The target was the type III-A CRISPR-associated protein Csm2 from Haliscomenobacteraceae.

Target sequence: MAYQRQKRGQNEHIQVPDFQKTWIQEGIKGDAITFAEKLGEKLAQERFTTSQIRNFYGELKRIQLKGIASHKSAFHLLRPKLAYAAKRAEKSGGRGANRFKDEIFKAHQAVNIDENGFEDRFQNFCDLCEAILAFHKASGGKD

Starting nanobody (numbered sequentially, not by an antibody scheme): QVQLQESGGGLVQPGGSLRLSCAASGTPYILLRLGWYRQAPGKERELVASISLLGDTKYAESVEGRFTISRDNVKNTLYLQMNSLKPEDTAMYYCRDEVDKSWGQGTQVTVSS

Predicted structure:
């Protein structure tokens, strides 16, 4: 289907669907991919940088490689690290860092890392974060 | 709703090489995490290798150093380069979308003298 623009390519209206915790609790589905696409586009529009996402993703990847079961404290620490990064980015006037933080906090909470089944939920969280990063880069997000 | 089609299997001598391909279609969104599995006669299907959207890989111990998983995100194609093949690698090989939990039809790899 042809994609149509209402304006001369300026400032597309990007609606980010609501986060659904079932994506983390039960598994990533097509609506989660649409969410990641729209969030990635919105973050790029709001000038959120790929260096901040890359730092977050790098820490997440380290937890994956070392094993989530023995690194739950590092998972918990993702929240204050992200909150600090968002606060620092706020000085430059961009809204994207806080938007990323708010969405990631919802997904992070849904992992329920101290409950049975956390390994599958953590994997779903990683998959969602990776999709967001990929779409952000595809939308021209700065390095 | 991902549709997966493997190719590149065949008969090869021990020590030989094969490259498997898996073409993905039927979805309007990015393929996130993909994997190769294999099933030898009388055994359970097992993970051989997986790769994330951004290229992070994982390998079964039995194939590490000999097999290389890769992907082409423009063509939506997954690859498995298999070097130094052993008779123990004989199996039906399947690609899988780890998120959608979809399987391909499989391609046979036979390593025999």
């Amino acid at each position: 289907m042809a994609y149509q623009r209402q304006k001369r390519g300026q400032n597309e209206h990007i609606q980010v669907p609501d986060f659904q915790k079932t994506w983390i609790q039960e598994g990533i589905k097509g609506d989660a991919i649409t969410f990641a696409e729209k969030l990635g586009e919105k973050l790029a529009q709001e000038r959120f940088t790929t260096s901040q996402i890359r730092n977050f993703y790098g820490e997440l990847k380290r937890i994956q490689l070392k094993g989530i079961a023995s690194h739950k404290s590092a998972f918990h620490l993702l929240r204050p690290k992200l909150a600090y990064a968002a606060k620092r980015a706020e000085k430059s006037g961009g809204r994207g860092a806080n938007r990323f933080k708010d969405e990631i906090f919802k997904a992070h909470q849904a992992v329920n890392i101290d409950e049975n089944g956390f390994e599958d939920r953590f994997q779903n969280f990683c998959d969602l974060c990776e999709a967001i990063l990929a779409f952000h880069k595809a939308s021209g997000g700065k390095d | 709703q991902v549709q997966l089609q493997e190719s590149g299997g065949g008969l090869v001598q021990p020590g030989g090489s094969l490259r498997l391909s898996c073409a993905a279609s039927g979805t309007p969104y990015i393929l996130l995490r993909l994997g190769w599995y294999r099933q030898a006669p009388g055994k359970e299907r097992e993970l051989v290798a997986s790769i994330s959207l951004l290229g992070d890989t994982k390998y079964a111990e039995s194939v590490e150093g000999r097999f290389t998983i890769s992907r082409d995100n423009v063509k939506n194609t997954l690859y498995l380069q298999m070097n130094s093949l052993k008779p123990e690698d004989t199996a039906m090989y399947y690609c899988r979308d780890e998120v959608d939990k979809s399987w391909g039809q499989g391609t046979q790899v036979t390593v025999s003298s």

All structures and binding effects here were predicted by a model, so experiments might show otherwise.

## Design 1: L32R and L54Y

Together, L32R and L54Y were predicted to be strongly deleterious. In the starting nanobody, the first template, Leu32 in CDR1 lay against the target's Ile33 and Ala131. Leu54 in CDR2 nestled among the target's Tyr57, Glu130, Leu133 and Ala134, with a backbone hydrogen bond to Glu130. The variant had no reliable docked position. A charge on a nonpolar patch may have been costly, though the swaps were not separated.

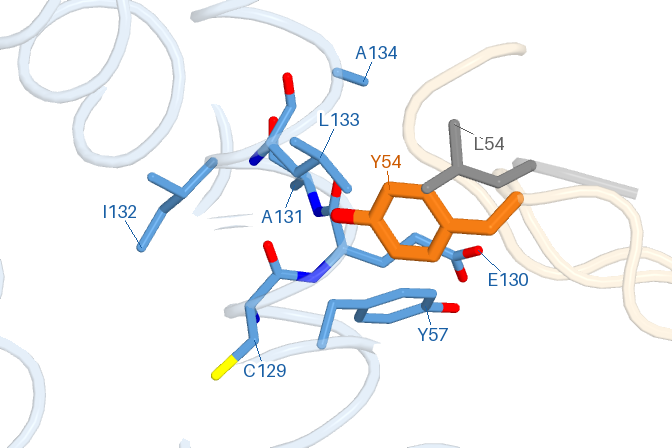
L54Y overlaid on the template's pose near target Tyr57, Glu130, Leu133 and Ala134, with the old side chain gray, the new one orange and target residues blue. Dashes in these pictures mark polar contacts in a single prediction; only those that persist from model to model count as bonds in the text.

## Design 2: Y29I and R33H

The CDR1 swaps Y29I and R33H were expected to hurt badly. The template's Tyr29 rested on target Ile33, while its Arg33 touched target Gln123 and formed a salt bridge with Asp127. Histidine is shorter and mostly uncharged, so it probably could not replace that bridge, but the new complex was too uncertain to tell.

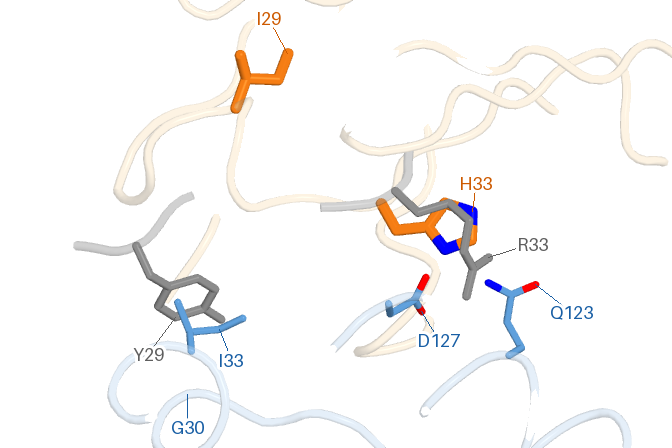
Y29I and R33H overlaid on the template's pose, with target Gly30, Ile33, Gln123 and Asp127.

## Design 3: Y29E and R33Y

At the same positions, Y29E with R33Y was predicted to be very harmful, and no dependable pose emerged. Tyrosine offered no positive charge to target Asp127, and glutamate was presumably a poor partner for the target's nonpolar Ile33. Either could have mattered.

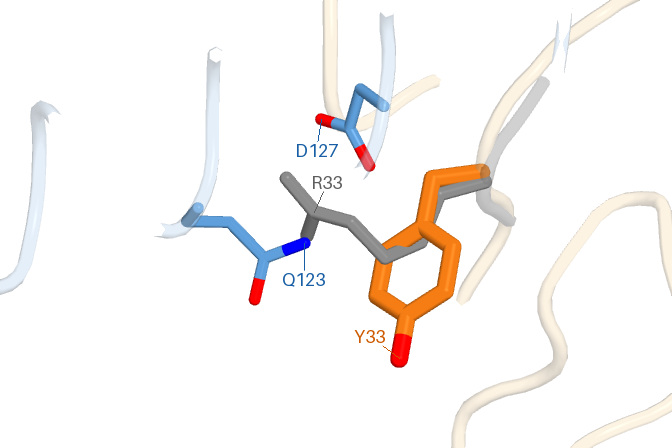
R33Y superimposed on the template's pose beside target Gln123 and Asp127.

## Design 4: S52K and V99W

Combining S52K in CDR2 with V99W in CDR3 was expected to hurt severely. Ser52 had donated a hydrogen bond to target Glu130, and Val99 had leaned on Ile28 in a target loop. Both replacements were much larger, so crowding was plausible, although the variant could not be placed with confidence.

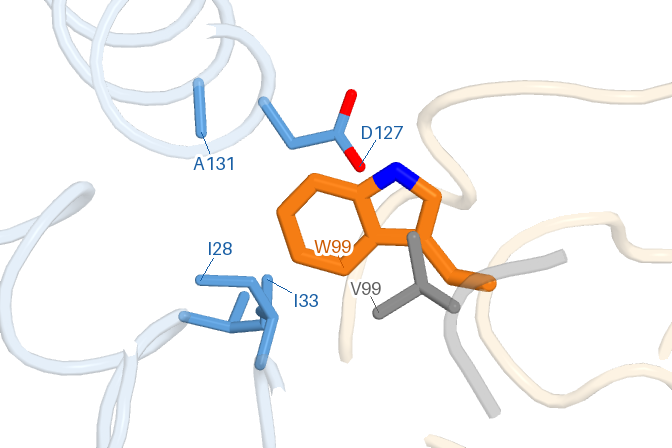
V99W with target Ile28, Ile33, Asp127 and Ala131.

## Design 5: L54W

On its own, L54W was predicted to be deleterious. Leucine's fit between target Tyr57 and the helix carrying Glu130 gave way to an uncertain pose. Tryptophan is also hydrophobic, which suggested that the size or shape of its double ring was the difficulty.

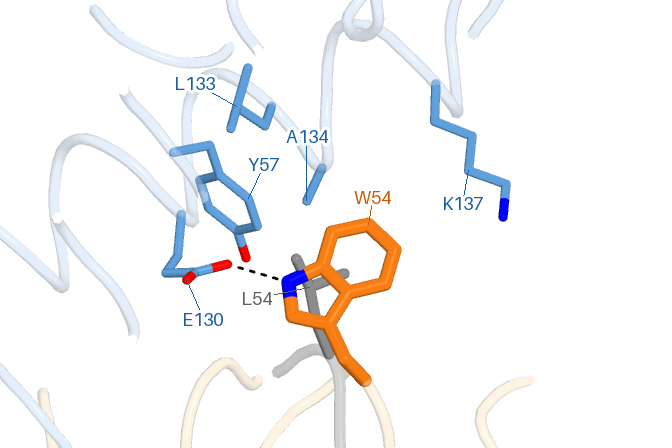
L54W among target Tyr57, Glu130, Leu133, Ala134 and Lys137.

## Design 6: L53M and V99K

The pair L53M and V99K was predicted to be highly harmful. The binder's Leu53 and Val99 had made nonpolar contacts with target Ala134 and Ile28, respectively, and their replacements had no trustworthy placement. Putting lysine beside an isoleucine was the sharper chemical change, but methionine could not be cleared of blame.

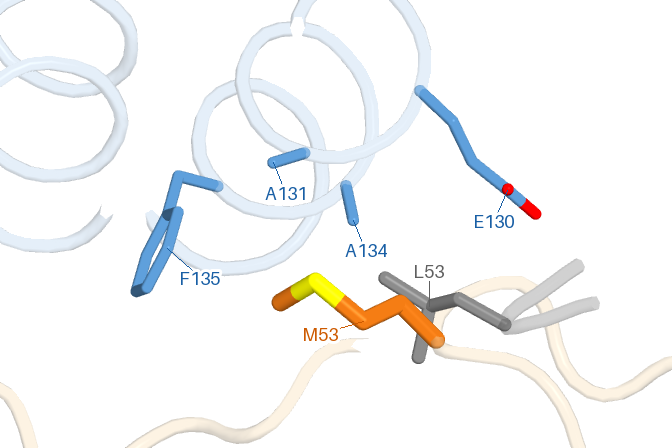
L53M near target Glu130, Ala131, Ala134 and Phe135.

## Design 7: E98F

The CDR3 swap E98F was predicted to be beneficial, and this design became the template. Neither Glu98 nor Phe98 touched the target consistently, so direct contacts did not explain the gain. Elsewhere, the backbone of binder Leu53 acquired a hydrogen bond to target Glu130, perhaps through an indirect change in how the loops sat.

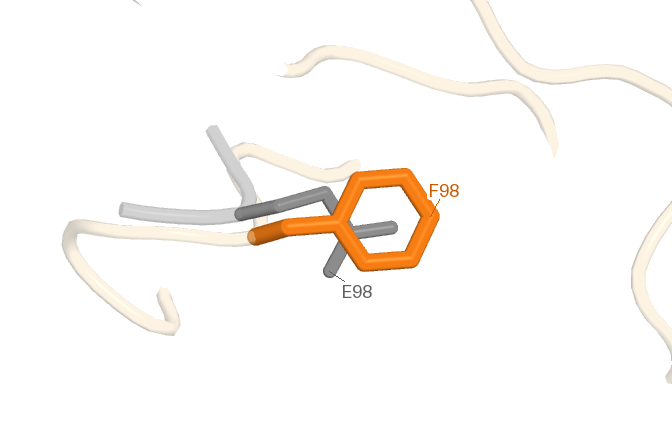
E98F, with no target residue close enough to be drawn.

## Design 8: R33Y and L53T

Against the new template, R33Y with L53T was expected to hurt greatly. Binder Arg33 had lain along target Gln123 and paired with Asp127, while Leu53 had covered target Glu130, Ala131 and Ala134. The swaps removed a positive charge and some nonpolar surface, either of which might explain why no clear binding mode remained.

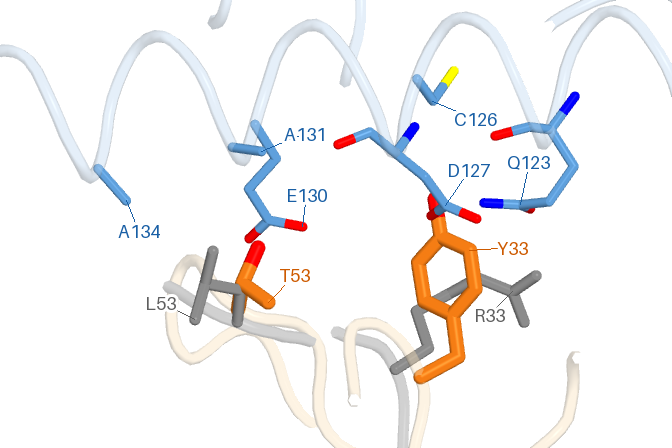
R33Y and L53T overlaid on the template's pose, with target Gln123, Asp127, Glu130, Ala131 and Ala134.

## Design 9: R33L

R33L alone was predicted to be severely deleterious, leaving the docking unresolved. Leucine could offer nonpolar contact, but not arginine's reach or its salt bridge to target Asp127. This isolated the importance of binder Arg33 and suggested that its loss had contributed in designs 2, 3 and 8.

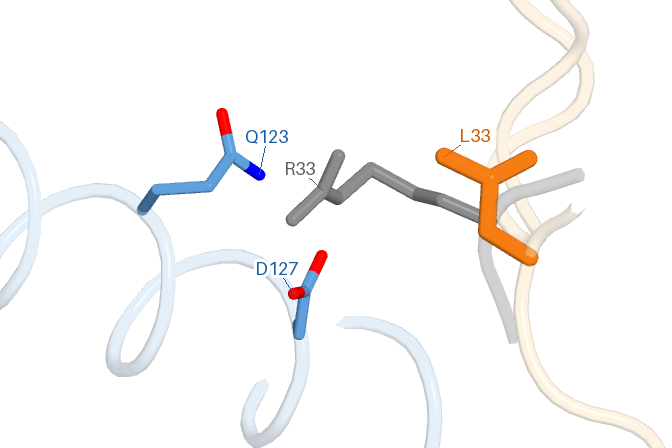
R33L placed on the template's pose next to target Gln123 and Asp127.

## Design 10: Y29R and S52K

Y29R plus S52K was predicted to be very harmful. Binder Tyr29 had contacted target Gly30 and Ile33, and Ser52 had bonded to target Glu130. Lysine might seem a natural partner for that glutamate, yet no convincing complex formed. It may have been too long for serine's niche, although Arg29 could also have been responsible.

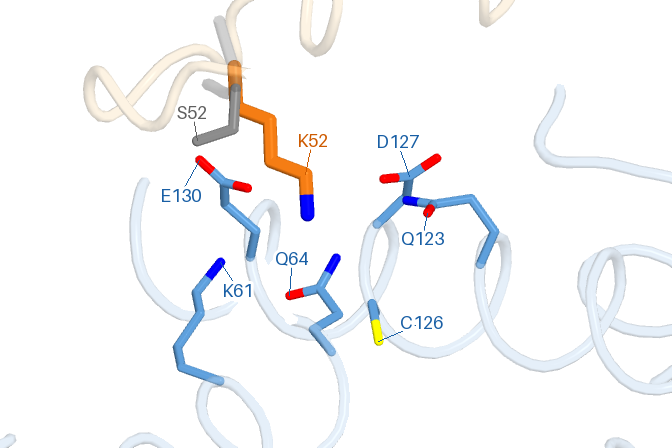
S52K with target Lys61, Gln64, Asp127 and Glu130.

## Design 11: G55K and D56S

The CDR2 swaps G55K and D56S were expected to help, and both joined Phe98 in the template. Binder Asp56 had formed a salt bridge with target Lys61 but also sat near the negative Glu130. Ser56 only grazed target Gln64 and Glu130, and position 55 had no lasting contact before or after. Relief of charge repulsion may have outweighed the lost bridge, though neither swap was tested alone.

The nanobody also shifted. Its Leu32 regained contact with target Ala131 and its Val99 reached Lys29, while its Tyr29 left Gly30 and its Leu53 stopped packing against Glu130 and Ala134.

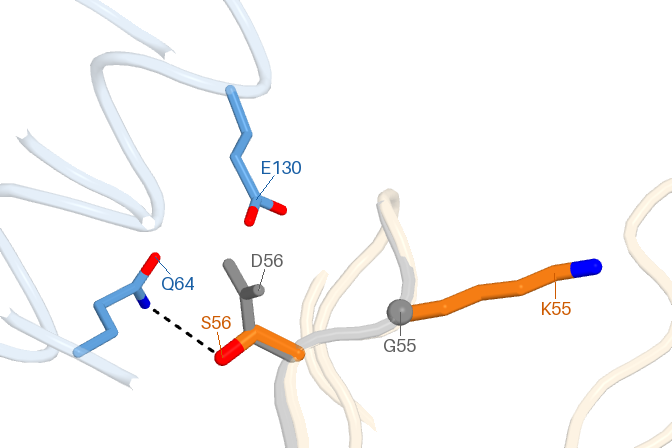
G55K and D56S near target Gln64 and Glu130, with the old binder laid onto the new pose.

## Design 12: I30M

In CDR1, I30M was predicted to be neutral, so the template kept isoleucine. Ile30 had rested against target Phe135, and Met30 touched both Phe135 and Ala134. The site seemed to accept either nonpolar side chain, with no evident reward for the extra contact.

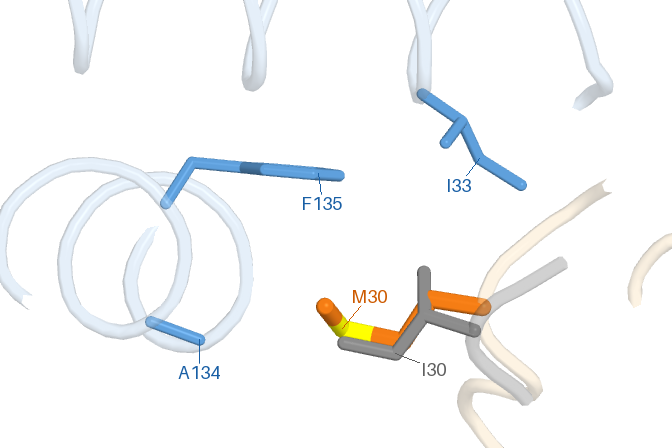
I30M beside target Ile33, Ala134 and Phe135.

## Design 13: S52K and S56D

S52K with the reversal S56D was expected to hurt substantially. The variant, whose placement was unreliable, lacked the Ser52 hydroxyl that had bonded to target Glu130 and restored an acid near that glutamate. Earlier templates had docked with Asp56, so Lys52 was the likelier cause, though this remained an inference.

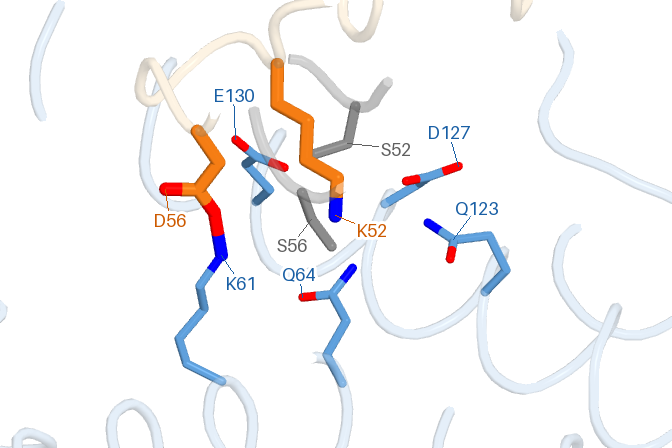
S52K and S56D with target Lys61, Gln64, Asp127 and Glu130.

## Design 14: L54F and S56F

Introducing L54F and S56F was predicted to be helpful, and both were carried forward. Binder Phe54 kept leucine's packing and backbone hydrogen bond with target Glu130 and added contact with Tyr57. Where Ser56 had only brushed the surface, Phe56 lay against target Lys61, Gln64 and Leu65. Lysine and glutamine have nonpolar stems that can support a ring, so better coverage of this helix plausibly explained the pair's gain.

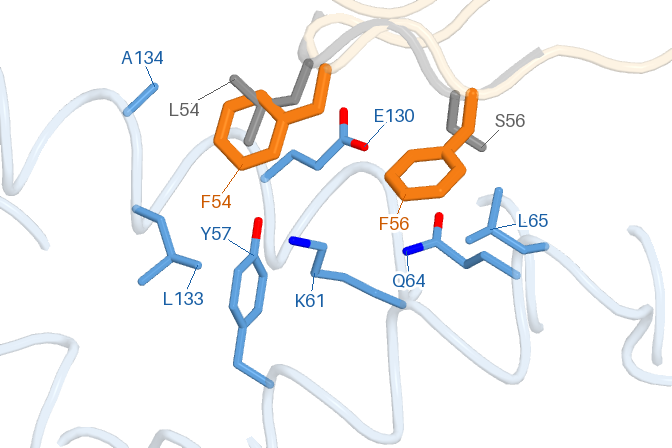
L54F and S56F among target Tyr57, Lys61, Gln64, Leu65 and Glu130.

## Design 15: S50G

The single CDR2 swap S50G was predicted to be strongly deleterious, with no credible docked arrangement. Ser50 had only skimmed target Gln123, so its contacts did not account for so large an effect. Glycine may have loosened the backbone supporting the loop.

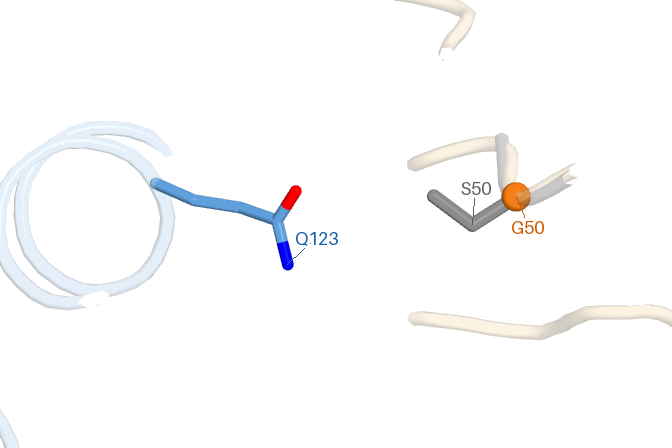
S50G overlaid on the template's pose near target Gln123.

## Design 16: R33S and S52I

R33S together with S52I was expected to hurt heavily, and the complex became uncertain. Serine could not reproduce arginine's salt bridge to target Asp127, and isoleucine had no hydroxyl for target Glu130. Both losses probably counted, but their shares were unknown.

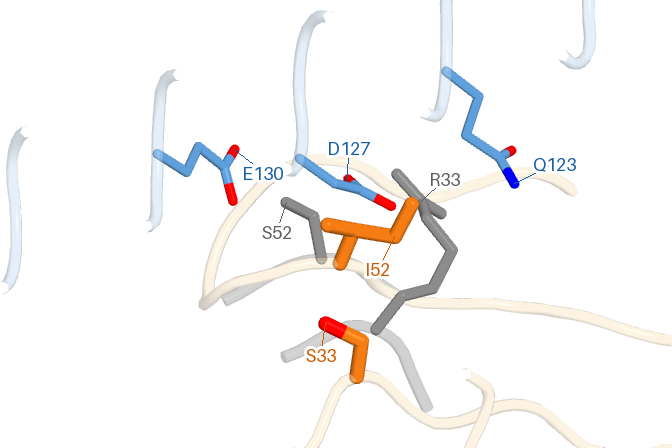
R33S and S52I superimposed on the template's pose, with target Gln123, Asp127 and Glu130.

## The resulting nanobody

Design 14 was the best overall, carrying L54F, G55K, D56F and E98F relative to the start. Its modelled interface was confident, and together the swaps were predicted to be highly beneficial.

Final sequence: QVQLQESGGGLVQPGGSLRLSCAASGTPYILLRLGWYRQAPGKERELVASISLFKFTKYAESVEGRFTISRDNVKNTLYLQMNSLKPEDTAMYYCRDFVDKSWGQGTQVTVSS

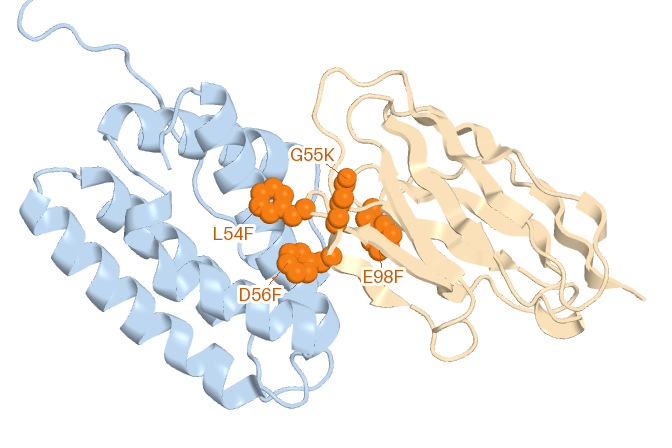
The whole final complex, with the target pale blue, the binder pale orange and side chains that differ from the start as orange spheres.

The predictions favored a binder that met two acids on one Csm2 helix: Arg33 paired with target Asp127, while the small Ser52 and the backbone at positions 53 and 54 hydrogen-bonded to target Glu130. Around these, they favored largely nonpolar side chains, with binder Tyr29 and Leu32 on target Ile33, isoleucine or methionine at 30 on target Phe135, and Val99 against target Ile28, Lys29 and Ile33. Phenylalanines at 54 and 56 jointly suited the target helix spanning Tyr57 to Leu65. The best design also held Phe98 and Lys55, although neither made steady target contact.

The clearest swaps to avoid, each predicted to be harmful alone, were R33L, S50G and L54W. The predictions also argued against larger residues at binder position 52, charges at 29, 32 or 99, and an acid at 56, though that evidence came only from paired swaps.